# Fitting a minibinder to an Slp family lipoprotein

The surface this binder covers is a stretch of β-strand flanked by loops and a small patch of helix, with aromatic, aliphatic and charged side chains side by side. It belongs to the target, an Slp family lipoprotein from Xanthomonadales.

Target sequence: MTRLAALLFSTLLLAGCVSAPKALQGDFAPIEPGQAARDGRVGERVRWGGRVVRVEPLADRSCFEVVGIRVGSDGRPLARDDGSTGRFLACRAGFYDPEVFLPGREVTISGAIEGYETRKVGEYDYRYPRLAADVVLLWPERRDVDVIVERYPVWW

Starting binder, 64 residues: QPKYSNAYYAVIYEDDDGDIKVVPAYDGEEVLEYYKKKNPMVVAFPTEKNMLEFIEEIEELLKQ

Predicted starting complex, target first:
């Protein structure tokens, strides 16, 4: 077997270098949700990671509410980053089962900023950038032993 | 556009032998069957064609 991706996977395991899965690769603007909310970047394509707050199945689409977290080179939200990059929404046609995308689970979502929506966070009016989602990737749950997980990344 | 269309899922997991597998799933219940035992990565697609093309690409990459 001489397939490029199998060689790529083997090389990544042996070399310890990681890259984003193919589904998350592309050209993305280097902006965060909080910056987008301030700067009005409709039409920009972004790749944002974070933790799911909820998935809302609506009449014609499902929308993810996410607390943004900076991503590493593999596209995964950084495990030890305590800071939020800002909250965002991401919507896509279809039914996305809330039982699959549970609160606290890590996601990375790519898409174009299509608009903004204000929502309450406690008593605060928060301006959410909203993506028209292209790819929604749900990361595996992290193990309790972070050191061992860092030693054996299995990625695409 | 219909009120709901199903999402099409590619479920990627490591089996008990350490081999990477990719399979289609057509609703959340199918995804959850893998979740409890395999801790998968899940990629959601709006169309079956997109999902099957992705799965084929992964299978080609895994053939080594």
């Amino acid at each position: 077997m001489t397939r490029l991706a199998a060689l790529l996977f083997s090389t990544l395991l042996l070399a310890g270098c990681v890259s984003a899965p193919k589904a998350l690769q592309g050209d993305f603007a280097p902006i965060e949700p909080g910056q987008a909310a301030r700067d009005g970047r409709v039409g920009e394509r972004v790749r944002w990671g974070g933790r799911v707050v909820r998935v809302e199945p609506l009449a014609d689409r499902s929308c993810f509410e996410v607390v943004g977290i900076r991503v590493g080179s593999d596209g995964r939200p950084l495990a030890r980053d305590d800071g939020s990059t800002g909250r965002f929404l991401a919507c896509r046609a279809g039914f996305y089962d809330p039982e699959v995308f549970l609160p606290g689970r890590e996601v990375t979502i790519s898409g174009a900023i299509e608009g903004y929506e204000t929502r309450k966070v406690g008593e605060y009016d928060y301006r959410y950038p909203r993506l028209a989602a292209d790819v929604v990737l749900l990361w595996p749950e992290r193990r309790d032993v972070d050191v061992i997980v860092e030693r054996y990344p299995v990625w695409w | 556009q219909p009120k709901y269309s199903n999402a099409y899922y590619a479920v990627i997991y490591e089996d008990d032998d350490g081999d990477i597998k990719v399979v289609p799933a057509y609703d959340g219940e199918e995804v959850l069957e893998y979740y409890k035992k395999k801790n998968p990565m899940v990629v959601a697609f709006p169309t079956e064609k997109n999902m099957l093309e992705f799965i084929e690409e992964i299978e080609e990459l895994l053939k080594q």

Every structure and binding outcome here comes from computation, not experiment.

At the start, the binder's third strand pairs with the target's strand, with backbone hydrogen bonds from binder Val42 and Ala44 to target Leu138 and Val136. The binder's first helix meets target Glu99 and Val100, and its second helix meets target Ala23. Each step mutates the best design so far and is compared with it.

## 1. Y9R

What happens when Y9R puts arginine in the binder's first strand?

The design ranks far worse. Binder Tyr9 rests against target Phe101, whereas the arginine variant cannot be placed reliably on the target. Trading an aromatic ring for a flexible, charged chain probably removes useful packing. The starting design stays.

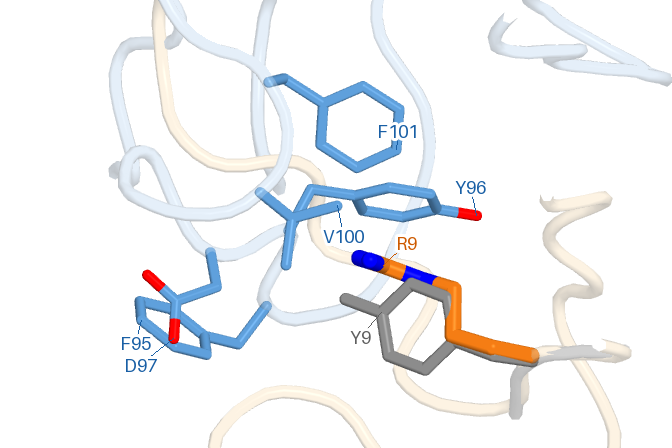
Y9R overlaid on the earlier pose near target Phe95, Tyr96 and Phe101, with the old side chain gray, the new one orange and target residues blue. Here and below, any dashes link polar atoms that lie close in one sampled model; only those that persist from model to model count as bonds in the text.

## 2. Q1K

Does Q1K, at the binder's amino terminus, make a difference?

The modelled interaction is essentially unchanged. Neither glutamine nor lysine keeps a contact with the target, so the extra charge has no evident partner. The mutation is dropped.

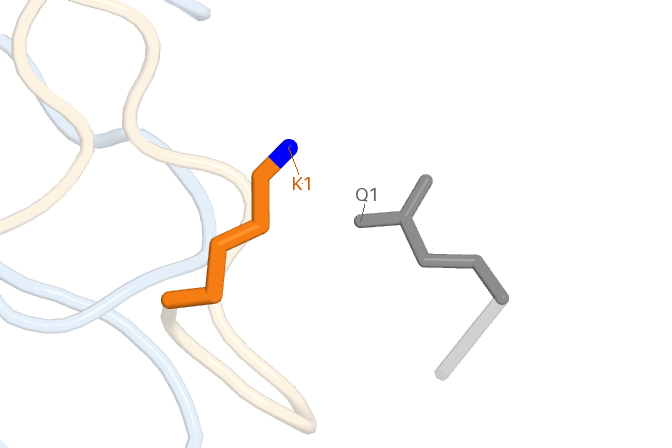
Q1K, with the old binder overlaid on the new pose and no target residue near enough to draw.

## 3. V42F/A44W/L62A

How does V42F/A44W/L62A fare, enlarging two third-strand residues and trimming one in the second helix?

It is predicted to destabilize the complex severely and is discarded. Binder Val42 and Ala44 provide the strand pairing and lie against target Leu138 and Tyr96, respectively, while binder Leu62 has no lasting contact. No dependable pose emerges for the variant. Bulky rings may hold the backbones apart, though no single mutation can be blamed.

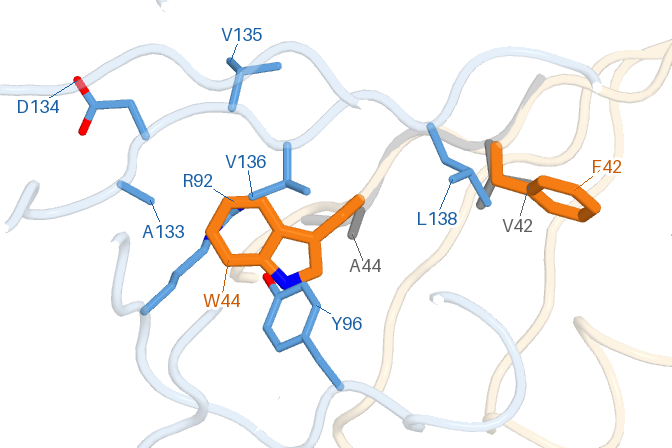
A44W and V42F overlaid on the earlier pose, with target Arg92, Tyr96, Val136 and Leu138.

## 4. F45I

What follows when F45I swaps a third-strand ring for a branched chain?

The modelled interaction gets much weaker, so phenylalanine stays. Binder Phe45 only grazes target Arg92 and Tyr96, yet with isoleucine the binder's placement becomes uncertain. Such light contacts do not explain the loss; the ring may help support the binder's own fold.

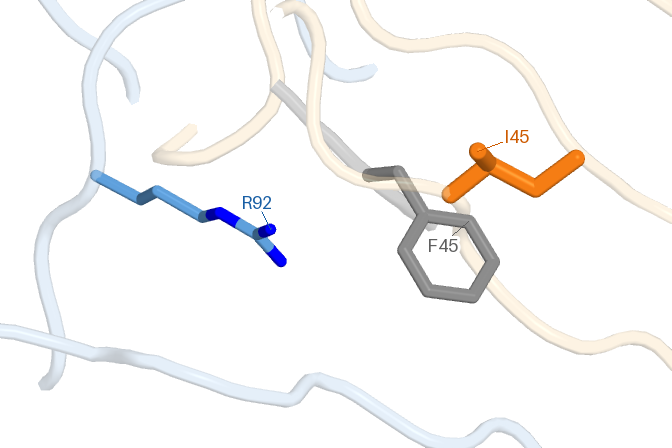
F45I overlaid on the earlier pose beside target Arg92.

## 5. K63L

Does K63L, which removes a charge at the end of the second helix, move the ranking?

The design ranks about the same and is not kept. Neither lysine nor leucine engages the target steadily, so the added hydrophobic surface appears to go unused.

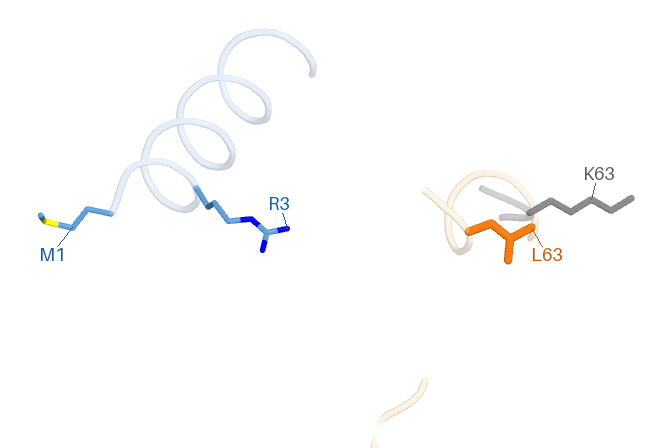
K63L with target Met1 and Arg3.

## 6. K3L/A44Q/Q64V

What does K3L/A44Q/Q64V do by altering both terminal loops and the third strand?

It ranks far worse and is set aside. Binder Lys3 only brushes target Asp60 and binder Gln64 has no regular partner, but Ala44 sits in the strand pairing against target Tyr96. The variant has no trustworthy pose. As in step 3, crowding at position 44 is a plausible cause, though neither step isolates it.

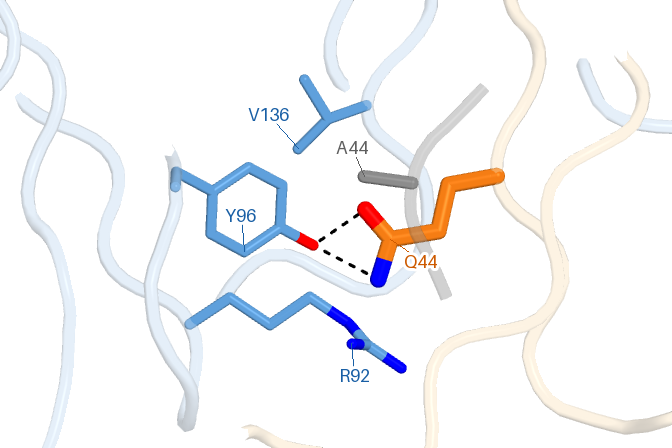
A44Q with target Arg92, Tyr96 and Val136.

## 7. F45Y

How does the complex respond when F45Y keeps the third-strand ring and adds a hydroxyl?

The mutation is predicted to destabilize it greatly. The light contacts of binder Phe45 with target Arg92 and Tyr96 give way to an unresolved binding arrangement. Together with step 4, this suggests that the position needs both the shape and the nonpolar character of phenylalanine, which is retained.

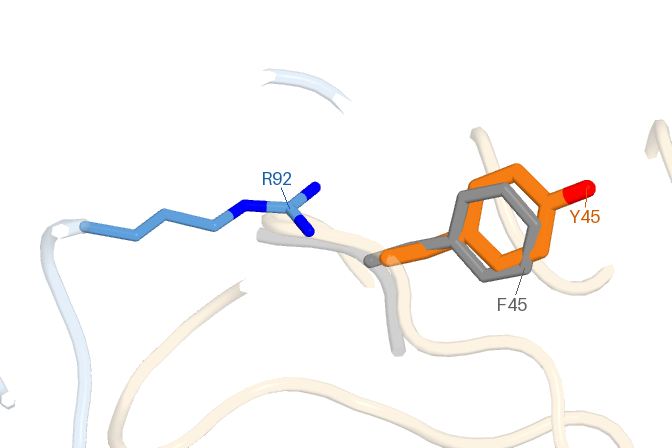
F45Y overlaid on the earlier pose next to target Arg92.

## 8. L61E

What comes of L61E, which places an acidic side chain in the second helix?

The modelled interaction gets stronger, making this the best design so far. Neither leucine nor glutamate holds a target contact here, although elsewhere binder Asn39 now leans on target Arg143. Glutamate may suit an exposed helix position better, but the contacts offer no direct explanation.

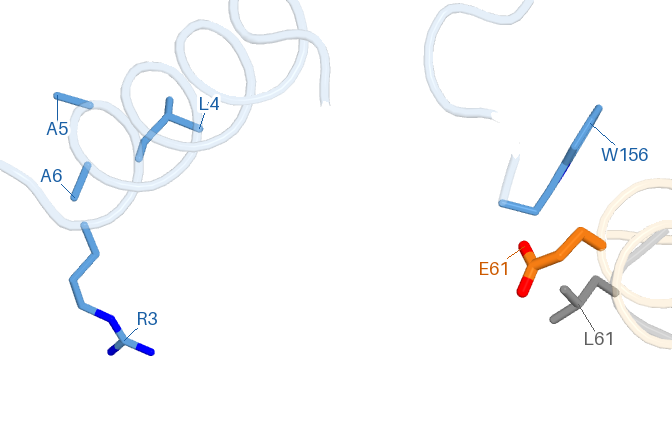
L61E with target Arg3, Leu4, Ala5, Ala6 and Trp156.

## 9. E29L/E57W/L62V

How does E29L/E57W/L62V rank, with nonpolar replacements in both helices?

It ranks about level with the best design so far and is not adopted. Binder position 29 still skims target Asp97. Where Glu57 only grazes target Lys22, Trp57 presses against it and target Trp156. Binder Val62 also reaches target Trp155, and binder Phase45 meets target Val135. Extra contacts need not bring a predicted gain.

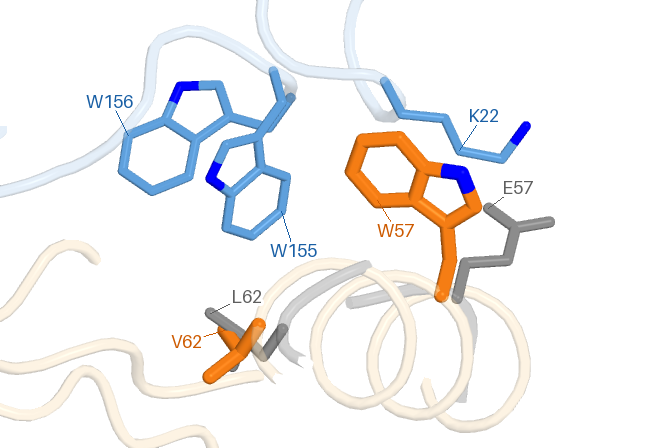
E57W and L62V with target Lys22, Trp155 and Trp156.

## 10. S5G

What is the effect of S5G, which removes a side chain from the amino-terminal loop?

It is predicted to stabilize the complex and is carried forward with L61E. By this stage binder Ser5 only brushes target Phe95, and glycine has no persistent contact. Elsewhere, binder Phe45 gains packing against target Val135. Glycine's backbone freedom may let the neighbouring interface settle more comfortably.

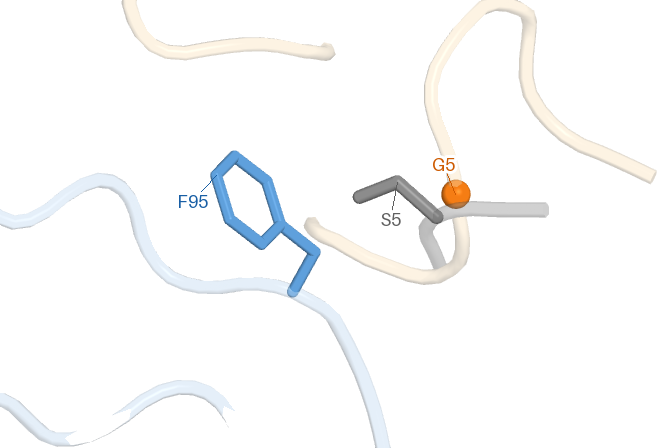
S5G beside target Phe95.

## 11. Y9K

How does lysine perform in the first strand, as Y9K?

The design ranks far worse, so tyrosine stays. Binder Tyr9 now lies against target Tyr96 and Phe101. Lysine keeps the former and hydrogen-bonds to the backbone of target Phe95, but loses the latter. The binder shifts, gaining a salt bridge from its Glu57 to target Lys22 while its Val31 and Leu32 leave the target's Glu99–Val100 patch. The new polar contacts apparently cannot replace that packing.

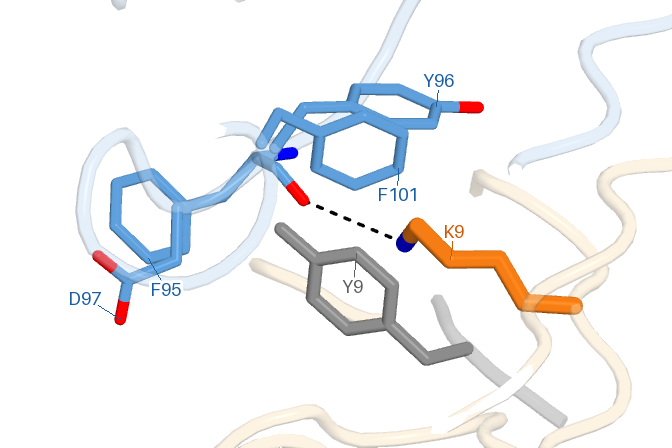
Y9K with target Phe95, Tyr96, Asp97 and Phe101.

## 12. Y9R

What does Y9R do with S5G and L61E present?

The modelled interaction gets weaker, though the drop is smaller than in step 1, and the mutation is rejected. Like lysine, arginine contacts target Tyr96 and the Phe95 backbone but gives up Phe101. Binder Tyr4 gains target Arg61, while binder Val31, Phe45 and Pro46 lose contacts with target Val100, Val135 and Arg92, respectively. A ring again seems the better match for this aromatic patch.

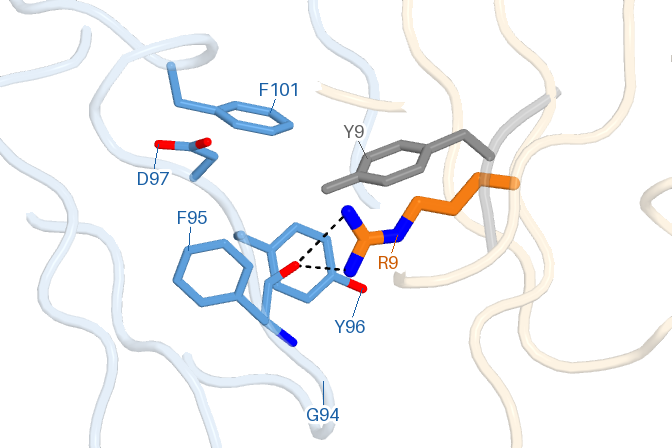
Y9R with target Gly94, Phe95, Tyr96, Asp97 and Phe101.

## 13. Y9E/V43Y/F45L

What results when Y9E/V43Y/F45L changes the first and third strands together?

The combination is predicted to destabilize the complex sharply and is discarded. Binder Glu9 loses tyrosine's aromatic partners and scarcely reaches target Val100. Position 43 leaves target Leu137 for Trp139, Pro140, Trp156 and the Trp155 backbone. Binder Leu45 takes over target Leu137, giving up packing with target Ala23 and Val135 and backbone hydrogen bonds to target Arg92 and Tyr96.

In the shifted pose, binder Asn6 gains contacts while Ala7, Val31 and Leu32 lose some. Earlier steps cast suspicion on positions 9 and 45, but the effects cannot be separated.

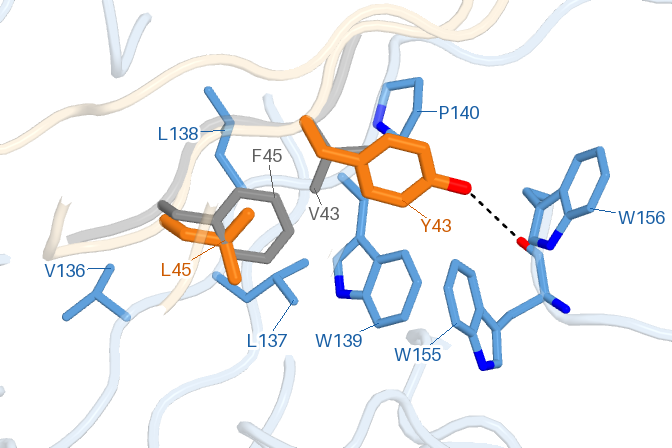
V43Y and F45L, with the old binder overlaid on the new pose, near target Leu137, Trp139, Pro140, Trp155 and Trp156.

## 14. Y35M

Where does Y35M, a flexible nonpolar replacement in the first helix, leave the design?

It ranks better and becomes the best design so far. At this stage tyrosine and methionine alike make only glancing contact with target Val100, Arg105 and Leu138, and binder Asn39 actually loses its hold on target Pro140 and Glu141. Methionine may fit the space more easily, but the contacts do not account for the gain.

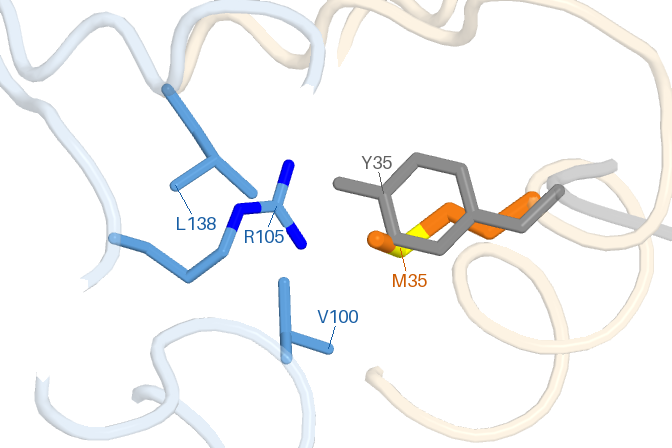
Y35M with target Val100, Arg105 and Leu138.

## 15. I58V

Does I58V, which shortens a second-helix side chain by one carbon, matter?

The predicted stability of the complex hardly moves, and isoleucine stays. Neither side chain has a steady target partner. Binder Ile12 picks up target Trp155 and binder Glu61 forms a salt bridge with target Lys22, without evident benefit.

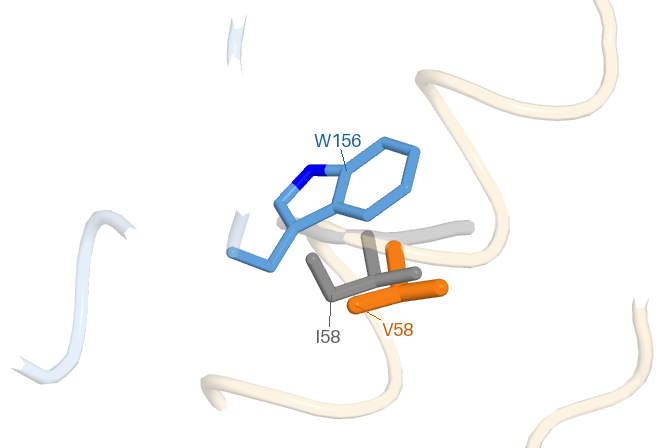
I58V near target Trp156.

## 16. A7V/P24A/V43I

What does A7V/P24A/V43I do across the amino-terminal loop and the second and third strands?

The modelled interaction gets stronger, and all three mutations are kept. Binder Val7 retains alanine's contact with target Tyr96 and adds Gly94. Binder Ile43 rests on target Leu137 as valine does, and position 24 has no lasting contact either way. Nearby, binder Tyr4 trades packing on target Phe95 for a backbone hydrogen bond with target Gly94. Slightly larger nonpolar side chains may fill the interface better, but the credit belongs to the set.

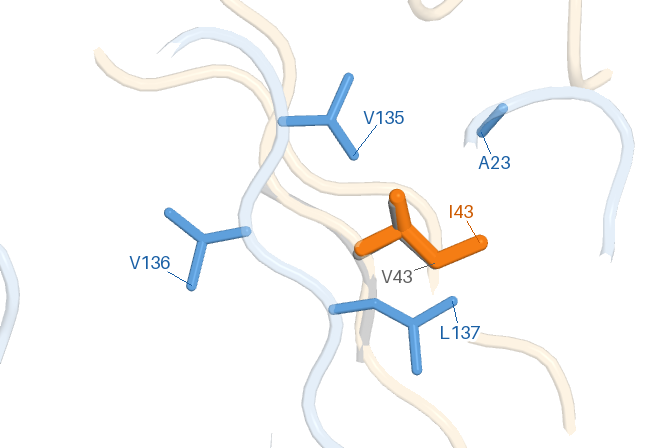
V43I with target Ala23, Val135, Val136 and Leu137.

## 17. K38W

How does K38W, a large ring in the loop after the first helix, affect the ranking?

The ranking is about unchanged, so lysine remains. Binder Lys38 skims target Arg143, while tryptophan finds no consistent partner. The pose moves: binder Met35 and Asn39 gain contacts with target Val100, Pro140 and Glu141, as binder Tyr4 and Tyr9 lose packing with target Ala59, Gly94 and Tyr96. These changes may cancel.

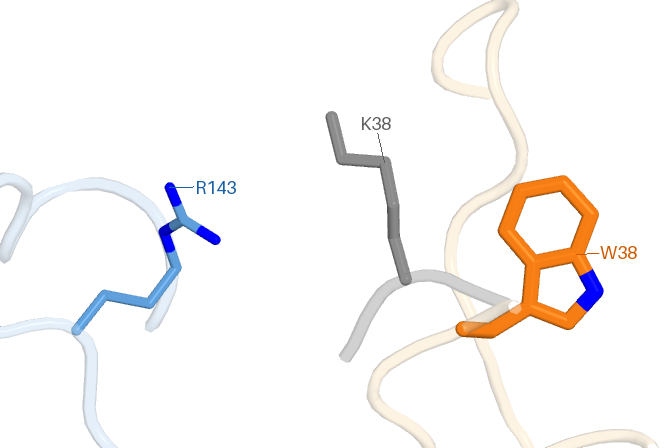
K38W beside target Arg143.

## 18. K3E

What happens when K3E reverses a charge in the amino-terminal loop?

The modelled interaction stays about as strong, and the mutation is not kept. Binder Lys3 has no stable contact, and glutamate only brushes target Asp60, perhaps too lightly for repulsion to matter. Binder Tyr4 regains target Phe95 with no clear advantage.

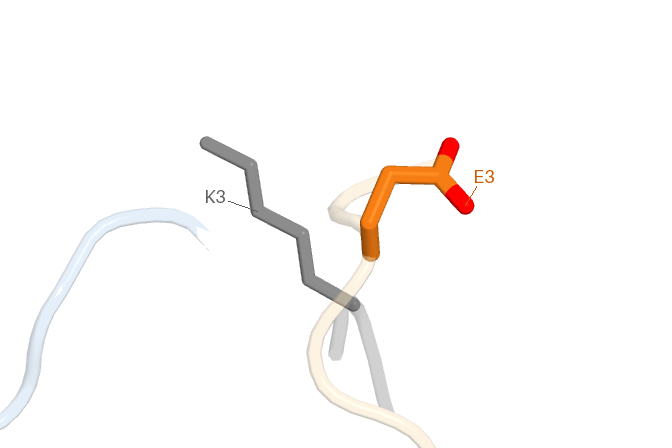
K3E, with the old binder overlaid on the new pose and no target residue within drawing range.

## What this target wants from a binder

The overall best is the design from step 16, carrying S5G/A7V/P24A/Y35M/V43I/L61E. It ranks far better than the start, and its interface is predicted with confidence.

Final sequence: QPKYGNVYYAVIYEDDDGDIKVVAAYDGEEVLEYMKKKNPMVIAFPTEKNMLEFIEEIEEELKQ

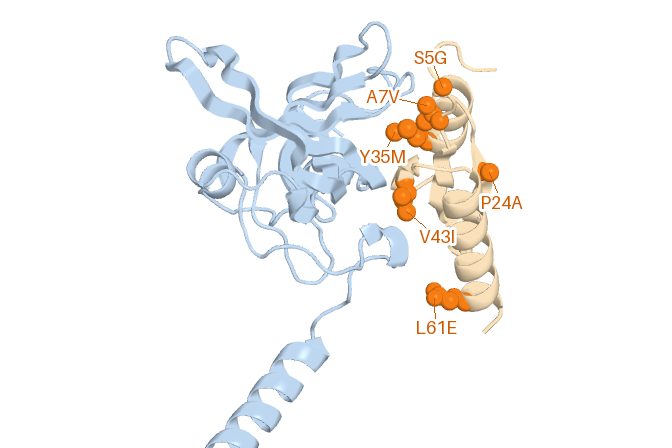
The final complex, with the target pale blue, the binder pale orange and side chains that differ from the start as orange spheres.

The predictions favor a paired strand at the centre, with binder Val42 and Ala44 bonded to the backbone of target Leu138 and Val136. Nonpolar side chains surround it: binder Met41 and Ile43 cover target Leu137, and binder Phe45 and Phe54 meet target Ala23.

Along the target's loops, they favor an aromatic ring at binder position 9 against target Tyr96 and Phe101, supported by aliphatic residues at position 7 on target Tyr96 and positions 31 and 32 on target Val100. At the rim, binder Tyr4, Asn39 and Glu57 engage target Gly94, Arg143 and Lys22, respectively. Binder Gly5, Met35 and Glu61 each rank better despite little direct contact.

The predictions argue against a charged residue at position 9, against even conservative replacement of Phe45, and, less certainly, against bulk at positions 42 and 44. Extra hydrophobic groups on the periphery bring no clear predicted benefit.